Designing a minibinder against a Paraglaciecola Fe2OG dioxygenase domain-containing protein

The target is an Fe2OG dioxygenase domain-containing protein from Paraglaciecola.

Target sequence: MQTHDAGCLDEQVIAHICEQLTITGYCVVQDFLPQLVINALYLEACSDQRLNFKQAAIGREQLQQVNTNVRSDSIAWITGQSESQGLFLKLMENLRIEINRRLFLGLFDYESHYAHYGPGDFYKRHVDAFKGSSNRLLSSVVYLNADWTEADQGELLMFHDEEVSPFLIVEPIFNQCVIFLSEQFPHEVRAAKRDRYSIAGWFRTNNSIGGQIDPPR

Starting binder sequence: MRRLEESARQDGQRFHVRVIVDRRREGDGYRYRVRYTVRSNRLIPSDQVVRFRVYLALRRLGLVVLPRLDAPPSPIVEGTFDVFRRDRDRR

Computed backbone of the complex, before any changes:
Amino acid sequence: MQTHDAGCLDEQVIAHICEQLTITGYCVVQDFLPQLVINALYLEACSDQRLNFKQAAIGREQLQQVNTNVRSDSIAWITGQSESQGLFLKLMENLRIEINRRLFLGLFDYESHYAHYGPGDFYKRHVDAFKGSSNRLLSSVVYLNADWTEADQGELLMFHDEEVSPFLIVEPIFNQCVIFLSEQFPHEVRAAKRDRYSIAGWFRTNNSIGGQIDPPR
Amino acid sequence: MRRLEESARQDGQRFHVRVIVDRRREGDGYRYRVRYTVRSNRLIPSDQVVRFRVYLALRRLGLVVLPRLDAPPSPIVEGTFDVFRRDRDRR
């Protein structure tokens, strides 16, 4: 099956993602990546010598700053410098093309990074894209944690708008993926009691999408 | 009232989307009335395509909502829906 798995996700996975995005704007997928790929990414993420994790910032572009009262994870950007990263990026390129073909979303590219939350690290409630101010359209999170239990905590909590209670609680279990409309769902990462690894990524649109705003100003 | 017109294309199919958004105060918030028209040079094959075309247009006007709508295949789909947003102090 090597030829079928080299650069393409399972058709049933892609179809399920596209169907759920249309219905609810989000999707939770089990066993997302081929085992050889997810295992390689896991080993790379957990190596203390191959990645240069840096404390994550908040804000956009020139306004970015580190604020550990808001988020305390560290990240390492995925640029395709390793074989495992190259395989991952090919699979996500396949997904981008298929989402565009089926849903007409105009996704231009995909950017991603590893994320590491040490014990007690968290990310307060936020949206990944503020309306009208970001090219991010779909957010994705792939989890890299083996043998995760409820006692480990570290859940992703997703909310509707300003509601106090989450409508979805996701444990960060191995090879699970969450994909959602970046502007629609506030979410947070609850502090975990052990090291928590993931790949966070964003499908982005091109700023030059055809169209004009004609407001009555 | 705010409005947006935009065009998109994929695989030779062209889309022209027009949305008009009226906002009025209602109780402790605002009611947005959205009027939309989605036109194409071919049959629009599903309500999924219409939903995302309207979503993307509204997003550019700062209104984040994935509309629920049903549309039979047609080269033109239009409709109206309301959405309510509570007026909250920005934290």

All structures and binding effects described here are inferred by computation, not observed in experiments.

What happens with lysine in place of the binder's Arg51, a helix residue that hydrogen-bonds to the backbone of target Thr22?

Result: The modelled interaction gets stronger, and this variant becomes the parent sequence, the base for further swaps. Lys51 rests against Thr22 without the hydrogen bond, and binder Gln10 loses its bond to the backbone of target Asn100. These contacts do not explain the gain.

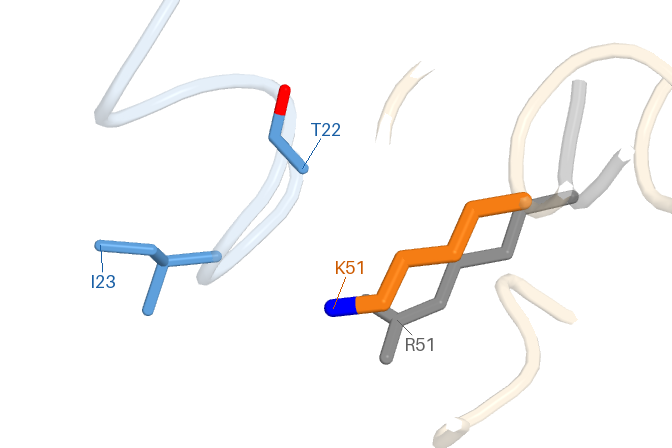
Lysine (orange) in place of binder Arg51 (gray), with target Thr22 and Ile23 (blue). Throughout, dashed lines are the polar contacts of just the one model drawn; the text counts only contacts that most of the models share.

How does the binder fare with tyrosine in place of Arg60, a helix residue with no lasting target contact, and proline in place of Arg85, a strand residue that grazes target Asp161?

Result: The pair is predicted to be very harmful, and the parent sequence stays. No reliable binding arrangement emerges. Proline may disrupt the strand's backbone hydrogen bonding, but either swap could be responsible.

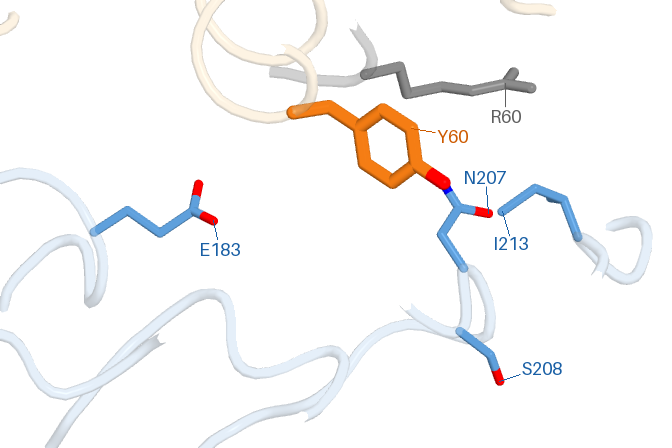
Tyrosine in place of binder Arg60, overlaid on the parent's pose, with target Glu183, Asn207, Ser208 and Ile213.

On the binder's helix, Phe52 touches target Leu21, Thr22, Leu103, Leu105 and Leu181, while Tyr55 also meets that Leu181. What about tryptophan in place of Phe52 and asparagine in place of Tyr55?

Result: This variant is expected to hurt binding badly and is dropped. Its position on the target is uncertain. Tryptophan may crowd the leucine-rich patch, or small, polar asparagine may cover it poorly.

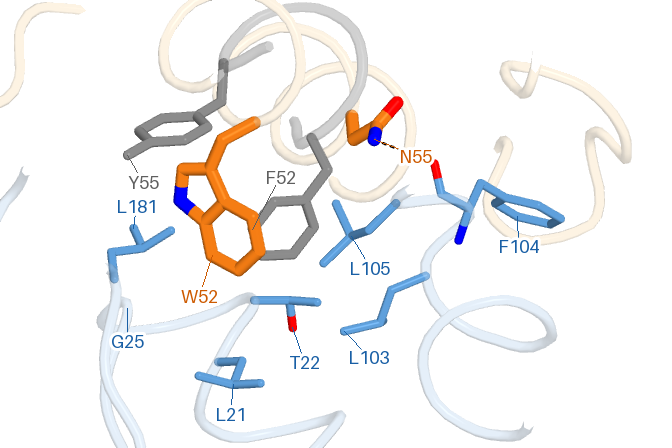
Tryptophan and asparagine in place of binder Phe52 and Tyr55, with target residues including Thr22, Leu103, Leu105 and Leu181.

What if the only swap is leucine in place of the binder's Phe52, on that same hydrophobic patch?

Result: The modelled interaction gets weaker, so phenylalanine stays. Leu52 keeps target Thr22, Leu103 and Leu105 but misses Leu21 and Leu181. Binder Leu66 picks up target Thr24, while binder Arg59 leaves target Leu137. Leucine's short, branched shape may fit the patch less well.

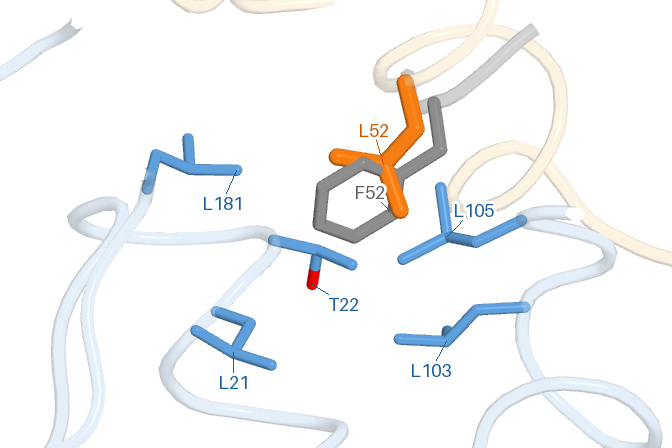
Leucine in place of binder Phe52, with target Leu21, Thr22, Leu103, Leu105 and Leu181.

And methionine in place of the binder's Phe52, facing the same target leucines and Thr22?

Result: The swap is predicted to be helpful and enters the parent sequence. Met52 touches the same residues as leucine did, so the difference probably lies in how its flexible, unbranched chain settles among them. Binder Gln13 also gains contact with target Phe104, and binder Leu66 with target Thr24.

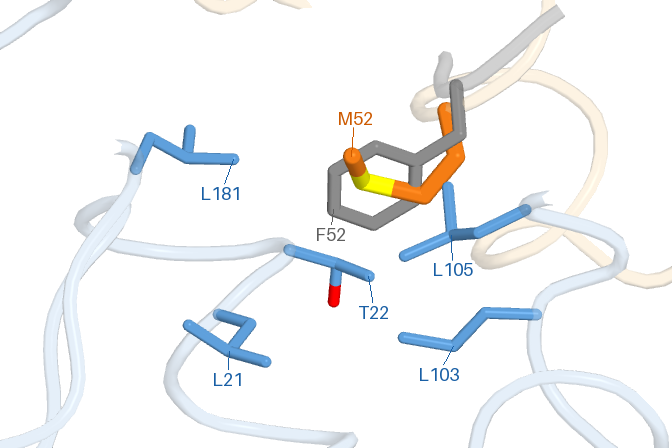
Methionine in place of binder Phe52, with target Leu21, Thr22, Leu103, Leu105 and Leu181.

The binder's Gln13 lies on a strand, against target Phe104. What does tryptophan in place of Gln13 do?

Result: It is predicted to be harmless but no real improvement, and is not kept. Trp13 also leans on Phe104, suggesting that a large ring adds little here.

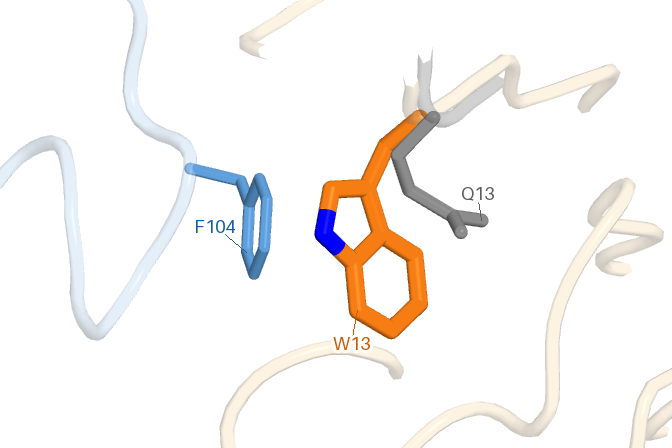
Tryptophan in place of binder Gln13, with target Phe104.

What follows from tyrosine in place of Val64, a binder loop residue that touches target Lys131, Glu183 and Gln184?

Result: The modelled interaction is about as strong as before, and valine stays. Of those target residues Tyr64 keeps only Glu183, while binder Arg85 gains a salt bridge to target Asp161. The losses and the gain may cancel.

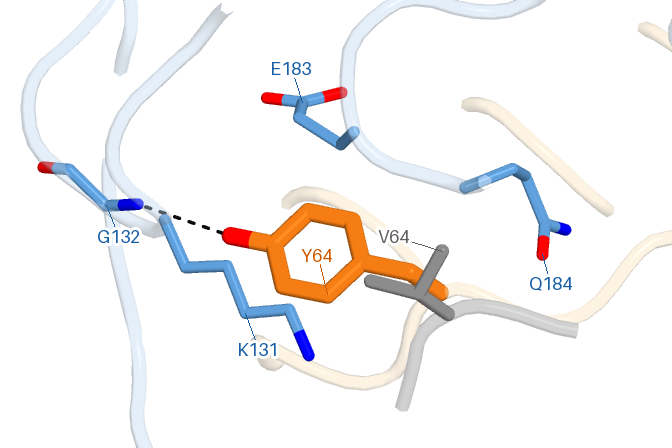
Tyrosine in place of binder Val64, with target Lys131, Gly132, Glu183 and Gln184.

From the binder's helix, Arg59 forms a salt bridge with target Glu183, touches Leu137 and hydrogen-bonds to the backbone of Ser134. Binder Ser46, in a loop, has no consistent partner. What about lysine in place of Arg59 with asparagine in place of Ser46?

Result: Little change in binding is expected, and neither swap is kept. Asn46 also lacks a partner. Lys59 loses the hydrogen bond but retains the salt bridge and packing, so a long, positive side chain may be what matters.

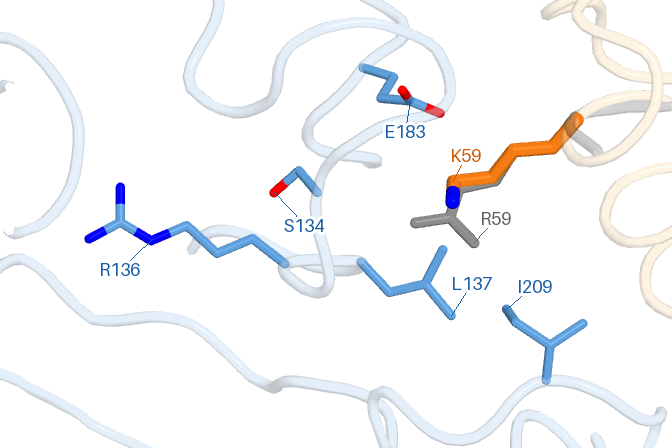
Lysine in place of binder Arg59, with target Ser134, Arg136, Leu137 and Glu183.

The binder's Met52 sits against target Thr22, Leu103 and Leu105, and binder loop residue Val65 just brushes target Gln184. How do tyrosine in place of Met52 and leucine in place of Val65 fare?

Result: Together they are predicted to be very harmful and are discarded. No dependable complex is modelled. Tyrosine's hydroxyl may be costly to bury among leucines, though the loop swap could contribute.

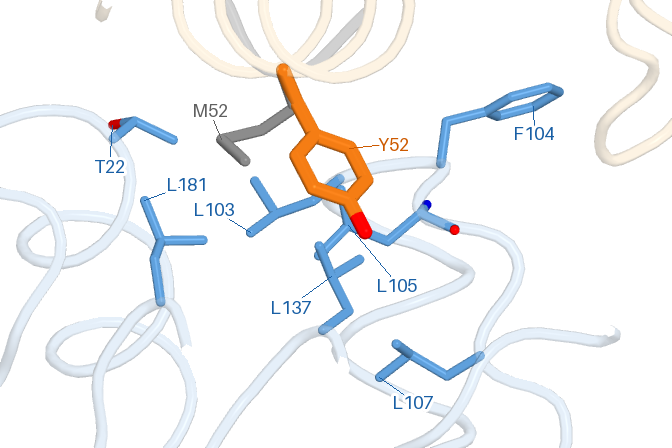
Tyrosine in place of binder Met52, overlaid on the parent's pose, with target residues including Thr22, Leu103, Leu105 and Leu181.

What is the effect of phenylalanine in place of Leu56, which reaches from the binder's helix to target Leu105 and Leu137?

Result: The modelled interaction gets much weaker, so leucine stays. Phe56 touches both target leucines, but binder Gln13 loses target Phe104 and binder Arg59 loses target Leu137. New salt bridges from binder Arg85 and Arg88 to target Asp161 and Glu162 do not compensate. The rigid ring may push neighbouring contacts apart.

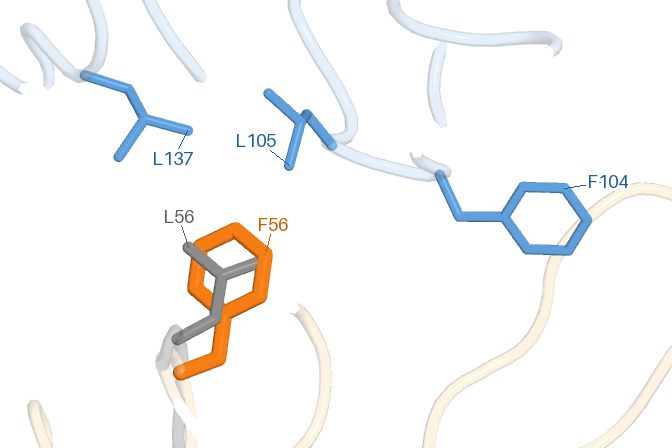
Phenylalanine in place of binder Leu56, with target Phe104, Leu105 and Leu137.

What about arginine in place of the binder's Leu56, beside those two target leucines, plus leucine in place of its Val64, beside target Lys131, Glu183 and Gln184?

Result: The pair is expected to help, and both swaps join the parent sequence. The binder shifts on the target. Arg56 hydrogen-bonds to the backbone of target Leu105 and touches Thr205. Leu64 keeps valine's partners and adds a hydrogen bond from its backbone to target Gln184, which now also bonds to binder Tyr55. Flexible arginine may fit where a ring does not, but neither swap can be credited alone.

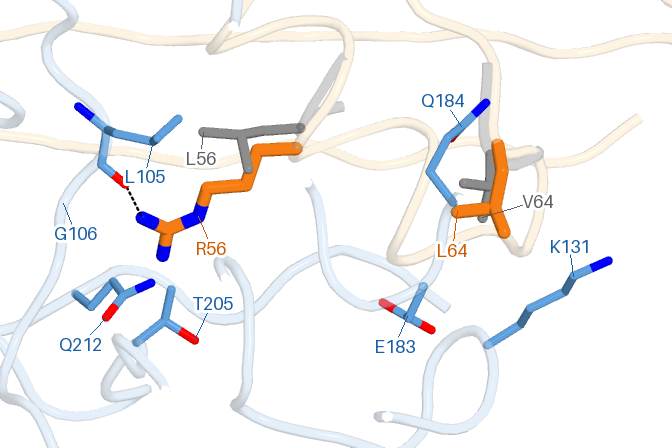
Arginine and leucine in place of binder Leu56 and Val64, with target residues including Leu105, Lys131, Glu183, Gln184 and Thr205.

The binder's Phe15 meets target Phe104 from a strand. What happens with leucine in place of Phe15?

Result: The modelled interaction gets stronger, and the swap is carried forward. Leu15 still touches Phe104, and now binder Ala8 does too. The smaller side chain may let the target's ring nestle closer to the strands.

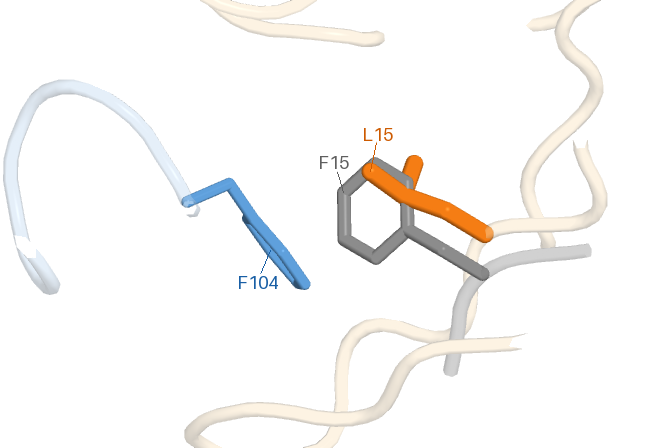
Leucine in place of binder Phe15, with target Phe104.

How does the binder respond to alanine in place of Arg9, a strand residue that skims target Phe104 and Pro215?

Result: The swap is predicted to be neutral and is left out. Ala9 makes only glancing contact with Phe104, so this side chain probably contributes little.

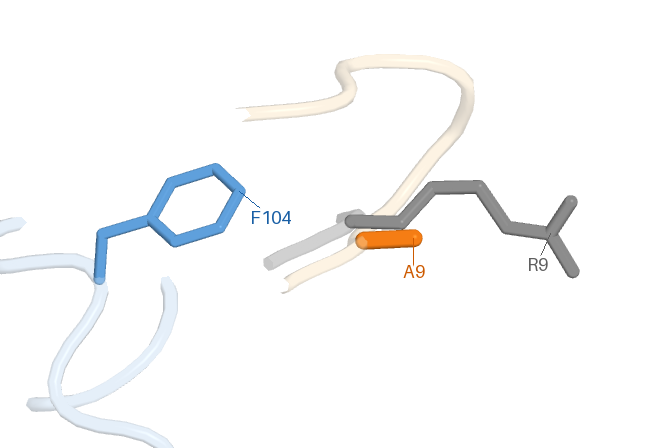
Alanine in place of binder Arg9, with target Phe104.

What does proline in place of Asp11 do, where a binder loop lightly touches target Pro216 and Arg217?

Result: It is expected to hurt, and aspartate stays. Pro11 has no lasting target contact, although binder Gln10 now meets target Arg101. Proline may strain the loop, or a weak attraction to target Arg217 may be lost.

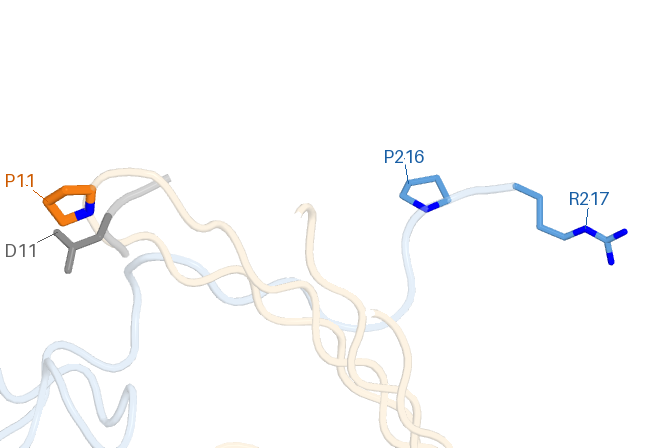
Proline in place of binder Asp11, with target Pro216 and Arg217.

The binder's Arg53 lies against target Phe104, hydrogen-bonds to its backbone and forms a salt bridge with target Asp214. Binder Arg60, on the same helix, has no regular partner. What about glutamate in place of Arg53 and glutamine in place of Arg60?

Result: This variant is predicted to be very harmful and is set aside, with no trustworthy placement on the target. Glu53 would forfeit the backbone bond and could repel Asp214, though its effect is not isolated.

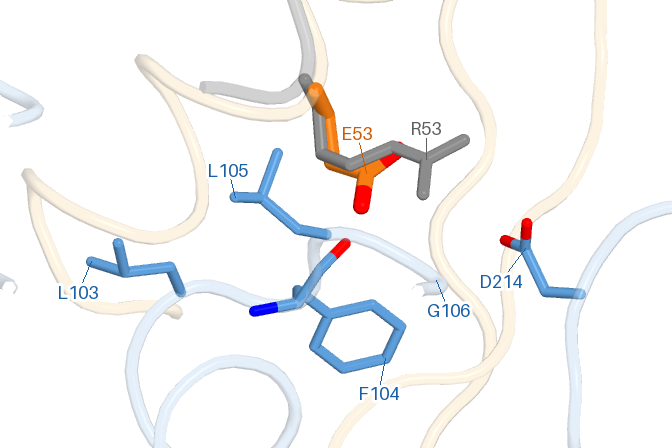
Glutamate in place of binder Arg53, overlaid on the parent's pose, with target Leu103, Phe104, Leu105, Gly106 and Asp214.

What happens with tyrosine in place of the binder's Arg53, the partner of target Phe104 and Asp214, and asparagine in place of Arg91, which ends the binder and has no stable target contact?

Result: Binding is expected to suffer greatly, and the parent sequence stays. Again no convincing complex emerges. Losing Arg53's charge and hydrogen bonding is the likelier cause, but the terminal swap cannot be excluded.

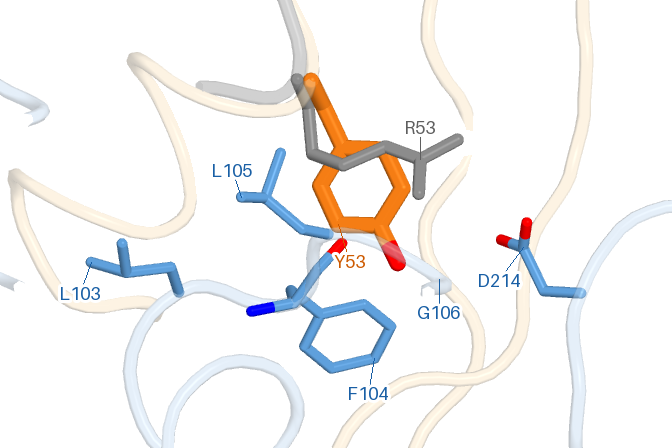
Tyrosine in place of binder Arg53, overlaid on the parent's pose, with target Leu103, Phe104, Leu105, Gly106 and Asp214.

What comes of alanine in place of Gln48, a binder helix residue touching target Thr22 and Leu103?

Result: The modelled interaction hardly changes, and glutamine stays. Ala48 keeps Thr22 and loses Leu103, a contact that seems dispensable from this position.

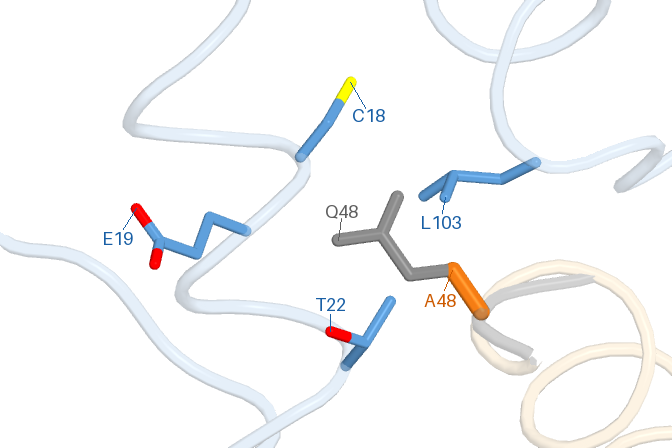
Alanine in place of binder Gln48, with target Cys18, Glu19, Thr22 and Leu103.

The best design carries Leu15, Lys51, Met52, Arg56 and Leu64. Its interface is modelled with confidence, and its predicted interaction is far stronger than the starting binder's.

Final binder sequence: MRRLEESARQDGQRLHVRVIVDRRREGDGYRYRVRYTVRSNRLIPSDQVVKMRVYRALRRLGLLVLPRLDAPPSPIVEGTFDVFRRDRDRR

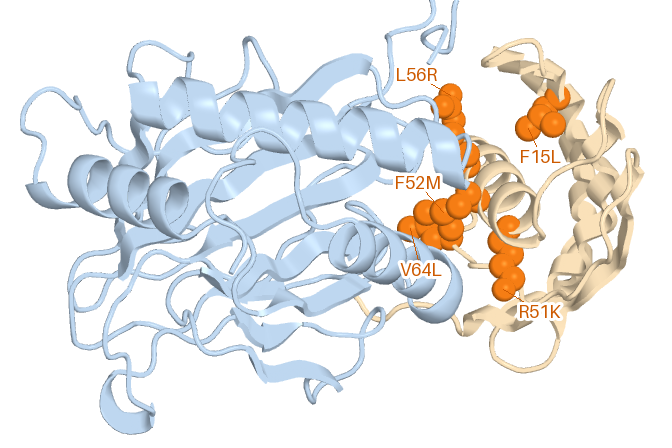
The final complex, with the target pale blue, the binder pale orange and side chains that differ from the start as orange spheres.

What does this target want from a binder? The predictions favor a helix covering its leucine patch, with flexible, hydrophobic methionine at binder position 52 and tyrosine at 55 beside target Leu181 and Gln184. They prefer lysine to arginine at binder position 51, and leucine to phenylalanine at 15, where it joins binder Ala8, Gln10, Gln13 and Val49 around target Phe104.

They also favor long, positive side chains at binder positions 53, 56 and 59. In the final model all three arginines hydrogen-bond to the target's backbone, the first two pairing with target Asp214 and the third with target Glu183. Lysine appears acceptable at 59. Binder Leu64, introduced alongside Arg56, covers target Lys131, Glu183 and Gln184.

In the binder, the predictions disfavor leucine at 52, phenylalanine at 56 and proline at 11. Tryptophan or tyrosine at 52 and loss of the positive charge at 53 also look risky, although that evidence comes only from paired swaps.